# Side-chain changes in a minibinder against a putative GTP cyclohydrolase

Our target was a bacterial putative GTP cyclohydrolase 1 type 2.

Target sequence: MYKLVFFVPESHKELVKEAIFNAGAGQFDGYEFCSWETLGTGQFRPLSGSQPFIGESGKIEQVNEYRVETICTNDTIKAAVSALKLAHPYEEPAYQYWLVNQEDF

Starting minibinder: SIEEIFRYAYNYARERGVSEEDARAAISRIKRLVPESYERLEERGYEVNDPTVRALVIVSAFAKYLGMDLEEILEVFRRFR

The two are predicted to dock like this:
């Protein structure tokens, strides 16, 4: 089972969530639409020659954004990532996924 | 149109060997999902009459219920956006 985490502006947060849930994310043990999110400050500095969505080359930018996390099965992670990329406003969205365990040792 | 999208999805499944019964069942399940998705998005303030929003809801379900990969989904999105 995978934990999926991504970062998204408020304007697209619910759209991206809807897309990944329709693709099968957020289903666990008799629940669906499972996610957790927190508002935070993203920070970055675009380098020379980049074409940033927000900000300008060489300047540190700070933006309010949500860190959203959900859970995916091995069967749904590929579809969920595809839906995320389609719905996300950035061409290169920030996201990660990794294997997790929920069984007792 | 929405009907053209679902006709495309049916043909996609049939070309990959899905039975007529199973292809119709998958389409029917997606058709039930779609109105619920629009209601949730509308409650959150999204413009659900926007063709891009409408297409996105439909094609994201294709990944789950029809097994389309990213390139196949992008082709549908481009064709019917």
């Amino acid at each position: 089972m995978y934990k999926l985490v991504f970062f998204v502006p408020e304007s697209h947060k619910e759209l991206v969530k809807e897309a990944i849930f329709n693709a099968g994310a957020g289903q666990f043990d008799g629940y669906e639409f499972c996610s957790w999110e927190t508002l935070g400050t993203g920070q970055f500095r675009p380098l020379s020659g980049s074409q940033p969505f927000i900000g300008e080359s060489g300047k540190i930018e700070q933006v309010n954004e949500y860190r959203v996390e959900t859970i995916c099965t091995n069967d749904t992670i590929k579809a969920a990532v595809s839906a995320l990329k389609l719905a996300h406003p950035y061409e290169e969205p920030a996201y990660q996924y990794w294997l997790v365990n929920q069984e007792d040792f | 149109s929405i009907e053209e999208i679902f006709r495309y999805a049916y043909n996609y499944a049939r070309e990959r060997g899905v039975s007529e019964e199973d292809a119709r069942a998958a389409i029917s399940r997606i058709k039930r999902l779609v109105p619920e998705s629009y209601e949730r998005l509308e409650e959150r303030g999204y413009e659900v009459n926007d063709p891009t929003v409408r297409a996105l809801v439909i094609v994201s379900a294709f990944a789950k219920y029809l097994g389309m990969d990213l390139e196949e989904i992008l082709e549908v999105f481009r064709r019917f956006r």

Nothing here was measured in an experiment; every structure and every effect on binding was a computational prediction.

## Helix 3 and its surroundings

Let's begin with A63Y. Set against the parent, meaning the best design so far, its predicted binding was inferior. The binder's A63, on helix 3, had rested against the target's A79. With tyrosine there, the complex could not be modelled reliably, so we can only infer that the ring was too large for a spot that suited a methyl group.

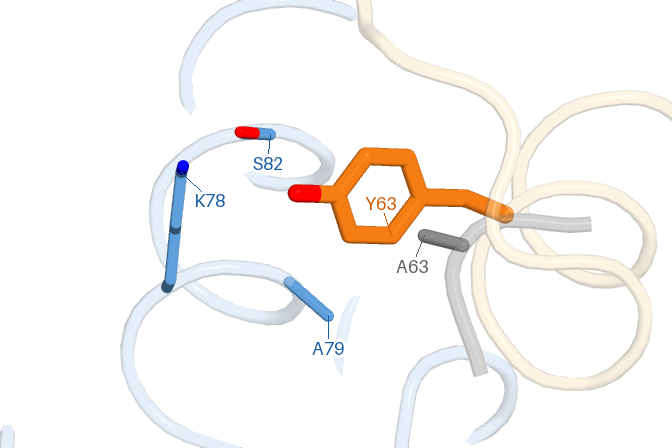
A63Y, with the old side chain in gray, the new one in orange, and the target's K78, A79 and S82 in blue. Each close-up shows one of several predicted models, with close polar atoms joined by dashes; the text goes by what most predictions agree on, which may be fewer bonds.

L33A, on helix 2, was computed to be an affinity-reducing change. The binder's L33 had made no lasting contact with the target, and the alanine design had no dependable placement, so the contacts offered no explanation. Perhaps the leucine helped support the binder's own fold.

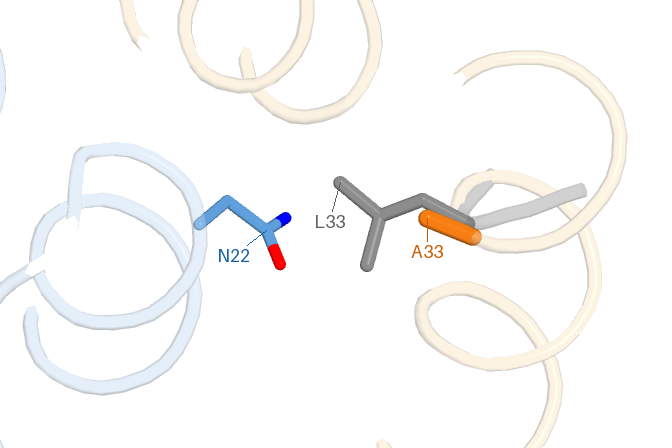
L33A, shown with the target's N22.

Relative to the parent, L56F was predicted to bind far worse. The binder's L56, on helix 3, had sat in a nonpolar patch formed by the target's L15, L86 and A87. Phenylalanine is nonpolar too, yet no convincing complex emerged. Its broad, rigid ring may not have fitted where leucine did.

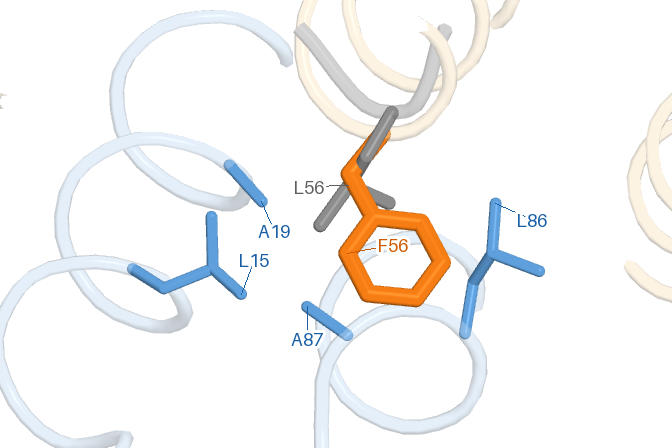
L56F among the target's L15, A19, L86 and A87.

The K64R design was expected to bind much more avidly than the parent. The lysine had lain against the target's A23 and G24. Arginine kept both contacts and added a hydrogen bond to the target's Q27. Notice that the charge stayed the same: the likely advantage was arginine's longer reach and its fan of hydrogen-bond donors. This design became the parent.

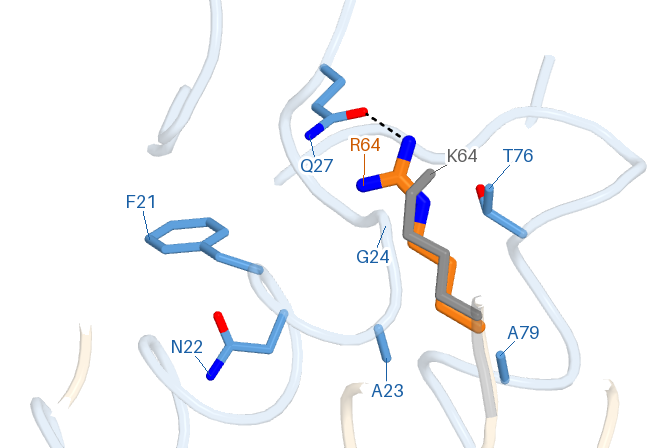
K64R and nearby target residues, including A23, G24 and Q27.

## The acidic edge and the nonpolar patch beside it

When R44H/S60M was set against this new parent, its predicted binding was far inferior. The binder's R44 had leaned on the target's E14, and its S60 on the target's A19; afterward, the binder could not be placed with any certainty. Histidine is shorter than arginine and mostly uncharged, while methionine needs much more room than serine. Either could have been responsible.

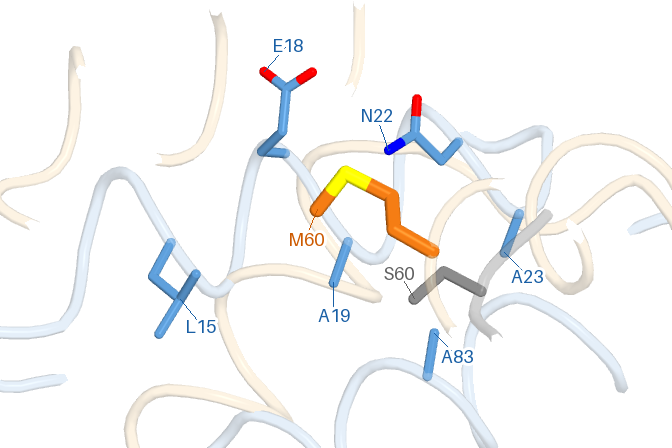
S60M, from R44H/S60M, laid onto the parent's pose near the target's A19, N22 and A23.

R40E/V59A was modelled as a strongly affinity-reducing pair of changes. The binder's R40 had formed a salt bridge with the target's E18 and lain against its F33, whereas the binder's V59 had only grazed the target's L86. The new design gave no trustworthy complex. Putting glutamate opposite glutamate was the obvious suspect, although the shortened valine could not be excluded.

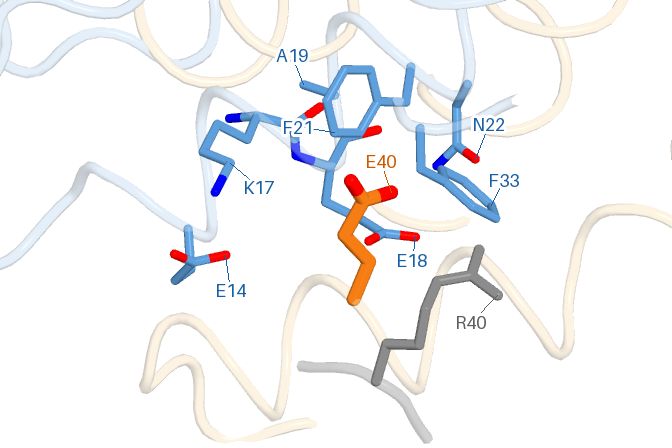
R40E, from R40E/V59A, laid onto the parent's pose near the target's E14, E18 and F33.

Compared with the parent, L56I was predicted to bind worse. Isoleucine still reached the target's L15, L86 and A87, just as leucine had. The losses were on helix 4, where the binder's I73 left the target's S82 and L86, and its F77 also left L86. Branching closer to the backbone may have altered how the neighbouring helix was seated.

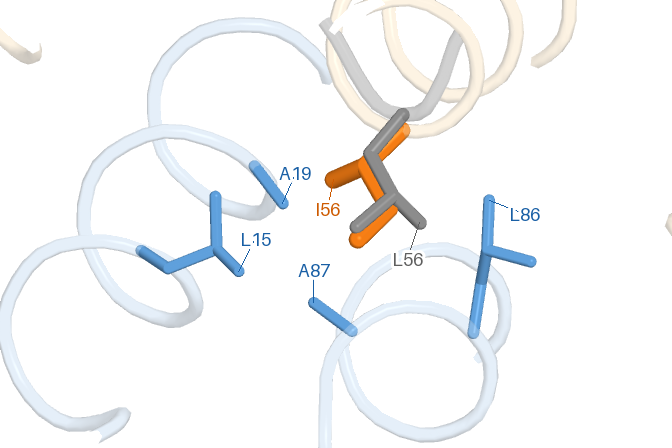
L56I beside the target's L15, A19, L86 and A87.

The R44E design was expected to bind far less avidly than the parent. Like the arginine, the glutamate lay against the target's E14, but this now brought two negative charges together, a plausible reason for the drop. Packing moved elsewhere too: the binder's S60 and L70 gained contacts with the target's N22 and L86, respectively, while its I73 and F77 lost theirs with S82 and L86.

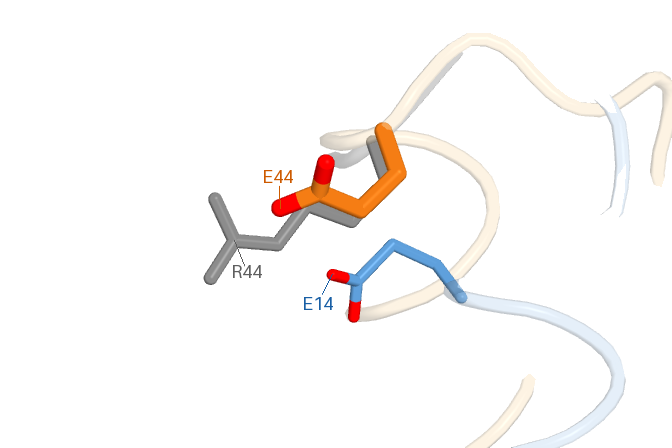
R44E and the target's E14.

Next, L41Y was weighed against the parent, and its computed binding was far inferior. The binder's L41, on helix 2, had nestled against the target's L15 and E18. No reliable arrangement was found with tyrosine. A larger ring tipped with a polar hydroxyl was presumably hard to accommodate there.

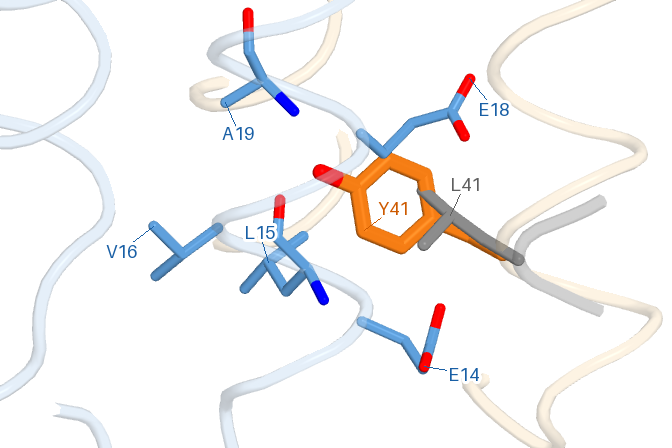
L41Y laid onto the parent's pose, with target residues including L15 and E18.

In the modelled complex, L41F/L74M lowered affinity sharply. M74 touched the target's L86, as the leucine had. F41, however, lay against the target's E18 and N22 instead of L15 and E18, and the whole binder shifted. The target's E18 lost its hydrogen bond with the binder's S37 and its salt bridge with R40, pairing with R44 instead. That pattern pointed toward the ring at position 41, though the two changes were not separated.

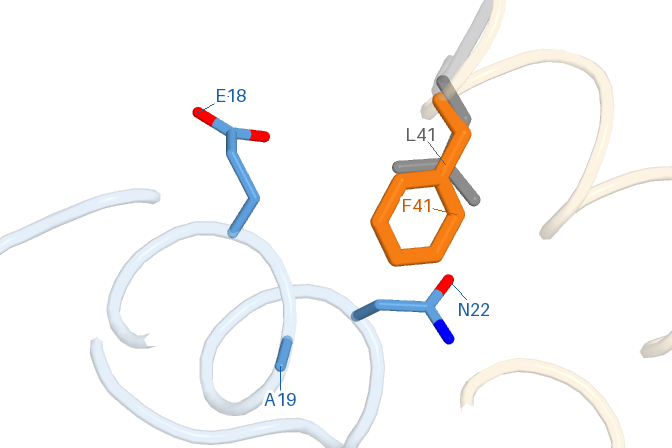
L41F, from L41F/L74M, with the parent laid onto the new pose beside the target's E18, A19 and N22.

## Where helices 3 and 4 met the target

Relative to the parent, S60A was predicted to bind far worse. Both serine and alanine touched the target's A19, so the direct contact did not explain it. Farther off, the binder's R64 lost its hydrogen bond to the target's Q27 and met T76, while the binder's I73 came away from the target's S82 and L86. The serine hydroxyl may have helped position this part of the binder.

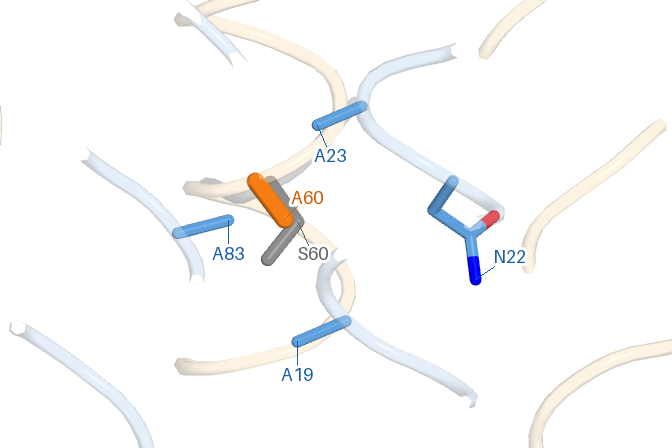
S60A with the target's A19, N22, A23 and A83.

The L70G design was expected to bind about as well as the parent. The leucine, on helix 4, had rested on the target's S82 and K85; glycine made a backbone hydrogen bond to S82 instead. Among other adjustments, the binder's R64 gained a salt bridge with the target's E32, its A63 moved from the target's A79 to A23, and its I73 lost the target's L86. Gains and losses apparently balanced, and the parent was retained.

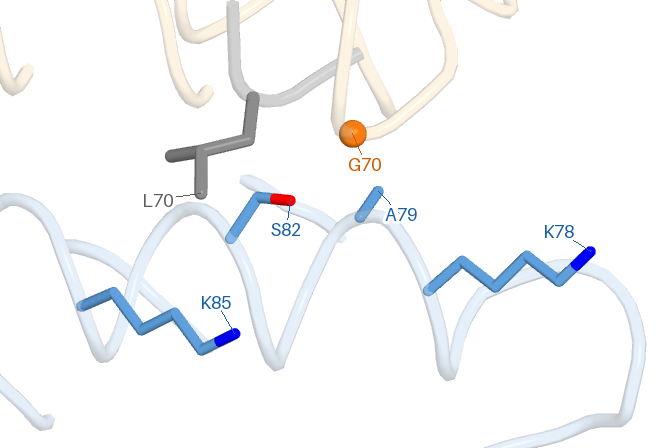
L70G near the target's K78, A79, S82 and K85.

With A63V set against the parent, predicted binding was far inferior. Valine kept alanine's contact with the target's A79, and the binder's S60 even gained a hydrogen bond to the backbone of the target's A19. But the binder's I73 and F77 both lost the target's L86, and I73 lost S82 as well. Together with the tyrosine result, this suggested that added bulk at position 63 hindered a close approach.

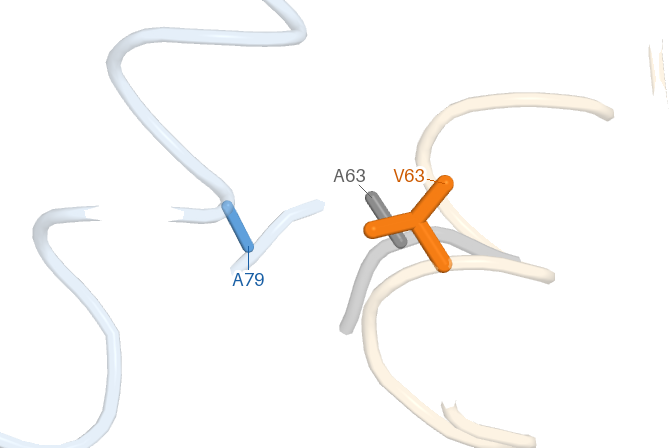
A63V opposite the target's A79.

L56I/L74K was computed to be an affinity-enhancing pair of changes. I56 kept the target's L15 and A87 but gave up L86, and K74 only brushed L86, where the leucine had packed. Those thinner contacts did not explain the gain. Recall that L56I alone had fared worse, which suggested a benefit from the lysine, either by itself or in combination. Both changes joined K64R in the parent.

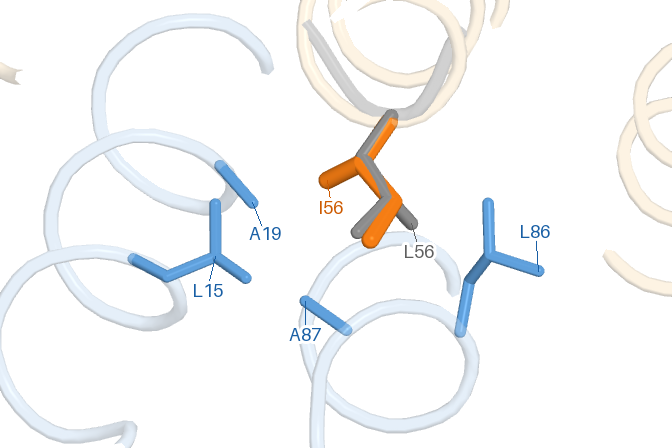
L56I, from L56I/L74K, with the target's L15, A19, L86 and A87.

## Around the target's L15, E18 and N22

Relative to that parent, L41F/I73F was predicted to bind far worse. This time F41 kept leucine's contacts with the target's L15 and E18, while F73 held the target's L86 but lost S82. The binder's R44 moved from the target's E14 toward E18, and its Y46 lost a hydrogen bond to the backbone of the target's S11. One or both rings may have displaced their neighbours.

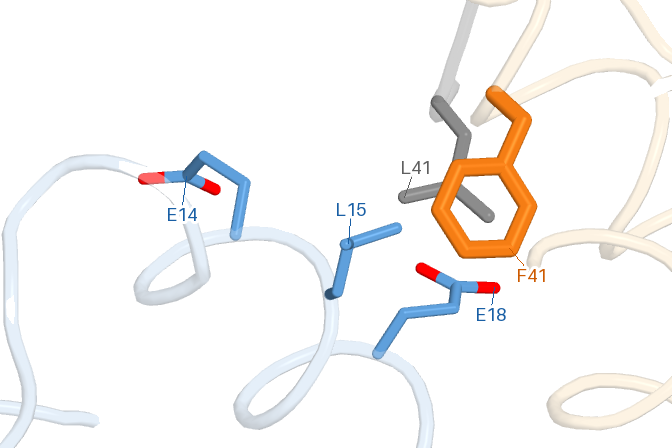
L41F, from L41F/I73F, beside the target's E14, L15 and E18.

The S37L design was expected to bind much less avidly than the parent. The binder's S37, on helix 2, had hydrogen-bonded to the target's E18 and N22. A leucine side chain could make neither bond and needed more space, which probably explained why no well-defined complex was obtained.

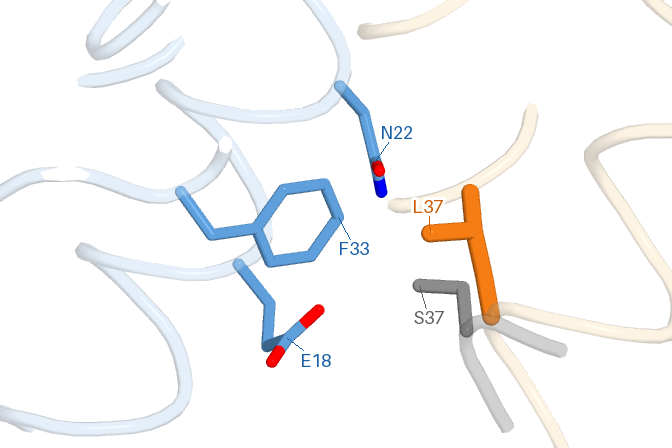
S37L with the target's E18, N22 and F33.

L33S was then compared with the parent, and its modelled binding was inferior. Neither leucine nor serine kept up any contact with the target. Elsewhere, the binder's I56 gained the target's L86, and its I73 lost the target's S82. Since alanine had also fared worse here, an indirect, structural role for the leucine seemed plausible.

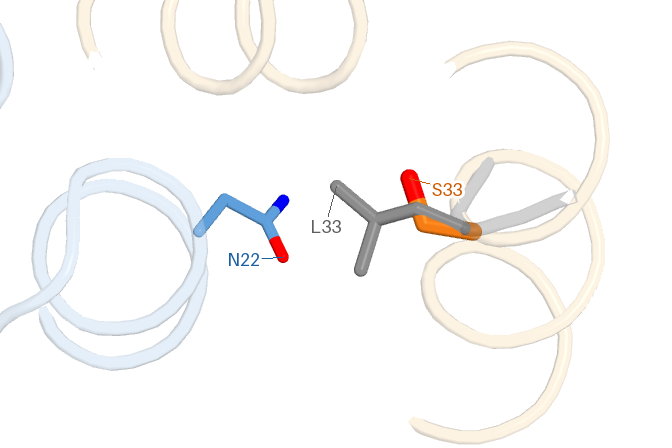
L33S, shown with the target's N22.

A61L, on helix 3, was predicted to be an affinity-enhancing change. Alanine had scarcely reached the target's N22, whereas leucine settled against it. The binder's S60 also gained a hydrogen bond to N22, and its R40 took over from S37 in packing against the target's E18. The longer side chain seemed to fill spare room beside the asparagine, perhaps steadying the polar contacts around it. A61L was carried forward.

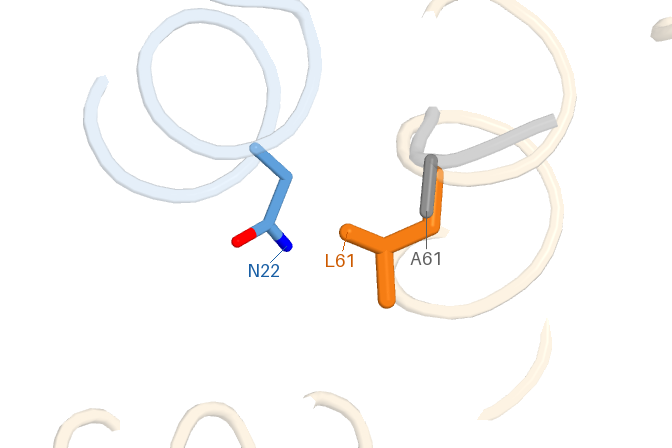
A61L next to the target's N22.

Relative to this parent, I56L probably bound about the same, as far as the prediction could tell. Isoleucine had touched the target's L15 and A87; leucine added A19 and L86, but the binder's V59 lost its own contact with L86. That trade may have cancelled out. The earlier preference for leucine did not hold in this background, and I56 stayed.

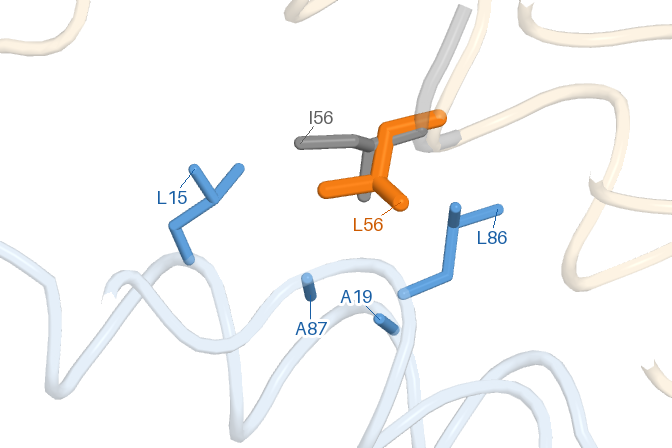
I56L among the target's L15, A19, L86 and A87.

## The interface as a whole

The best design overall was L56I/A61L/K64R/L74K. It was predicted to bind far better than the starting design, and its interface was modelled with confidence.

Its sequence: SIEEIFRYAYNYARERGVSEEDARAAISRIKRLVPESYERLEERGYEVNDPTVRAIVIVSLFARYLGMDLEEIKEVFRRFR

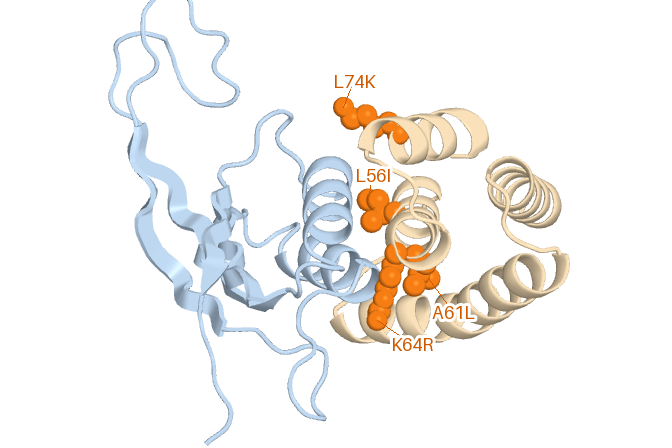
The whole complex, with the target in pale blue, the binder in pale orange, and the side chains changed by L56I/A61L/K64R/L74K as orange spheres.

So what did this target want? Opposite its acidic E14 and E18, the predictions favored arginines at binder positions 44 and 40, each making a salt bridge. Beside them, the binder's small, polar S37 hydrogen-bonded to the target's E18 and N22, and its Y46, which was never varied, bonded to the target's backbone. Around the target's N22 and Q27, the favored binder residues were serine at 60, leucine at 61 and arginine at 64, the change with the largest predicted gain.

Over the target's nonpolar L15, L86 and A87, the predictions favored leucine at binder position 41 and, depending on the background, leucine or isoleucine at 56, with the binder's V59, I73 and F77 covering L86. They also favored keeping alanine at 63 and leucine at 33, even though the latter made no steady contact. Position 70 tolerated glycine, and lysine at 74 was supported only in company with I56.

The predictions argued against acidic side chains facing the target's glutamates, aromatic rings at binder positions 41 and 56, extra bulk at 63, and nonpolar replacements for the serines at 37 and 60.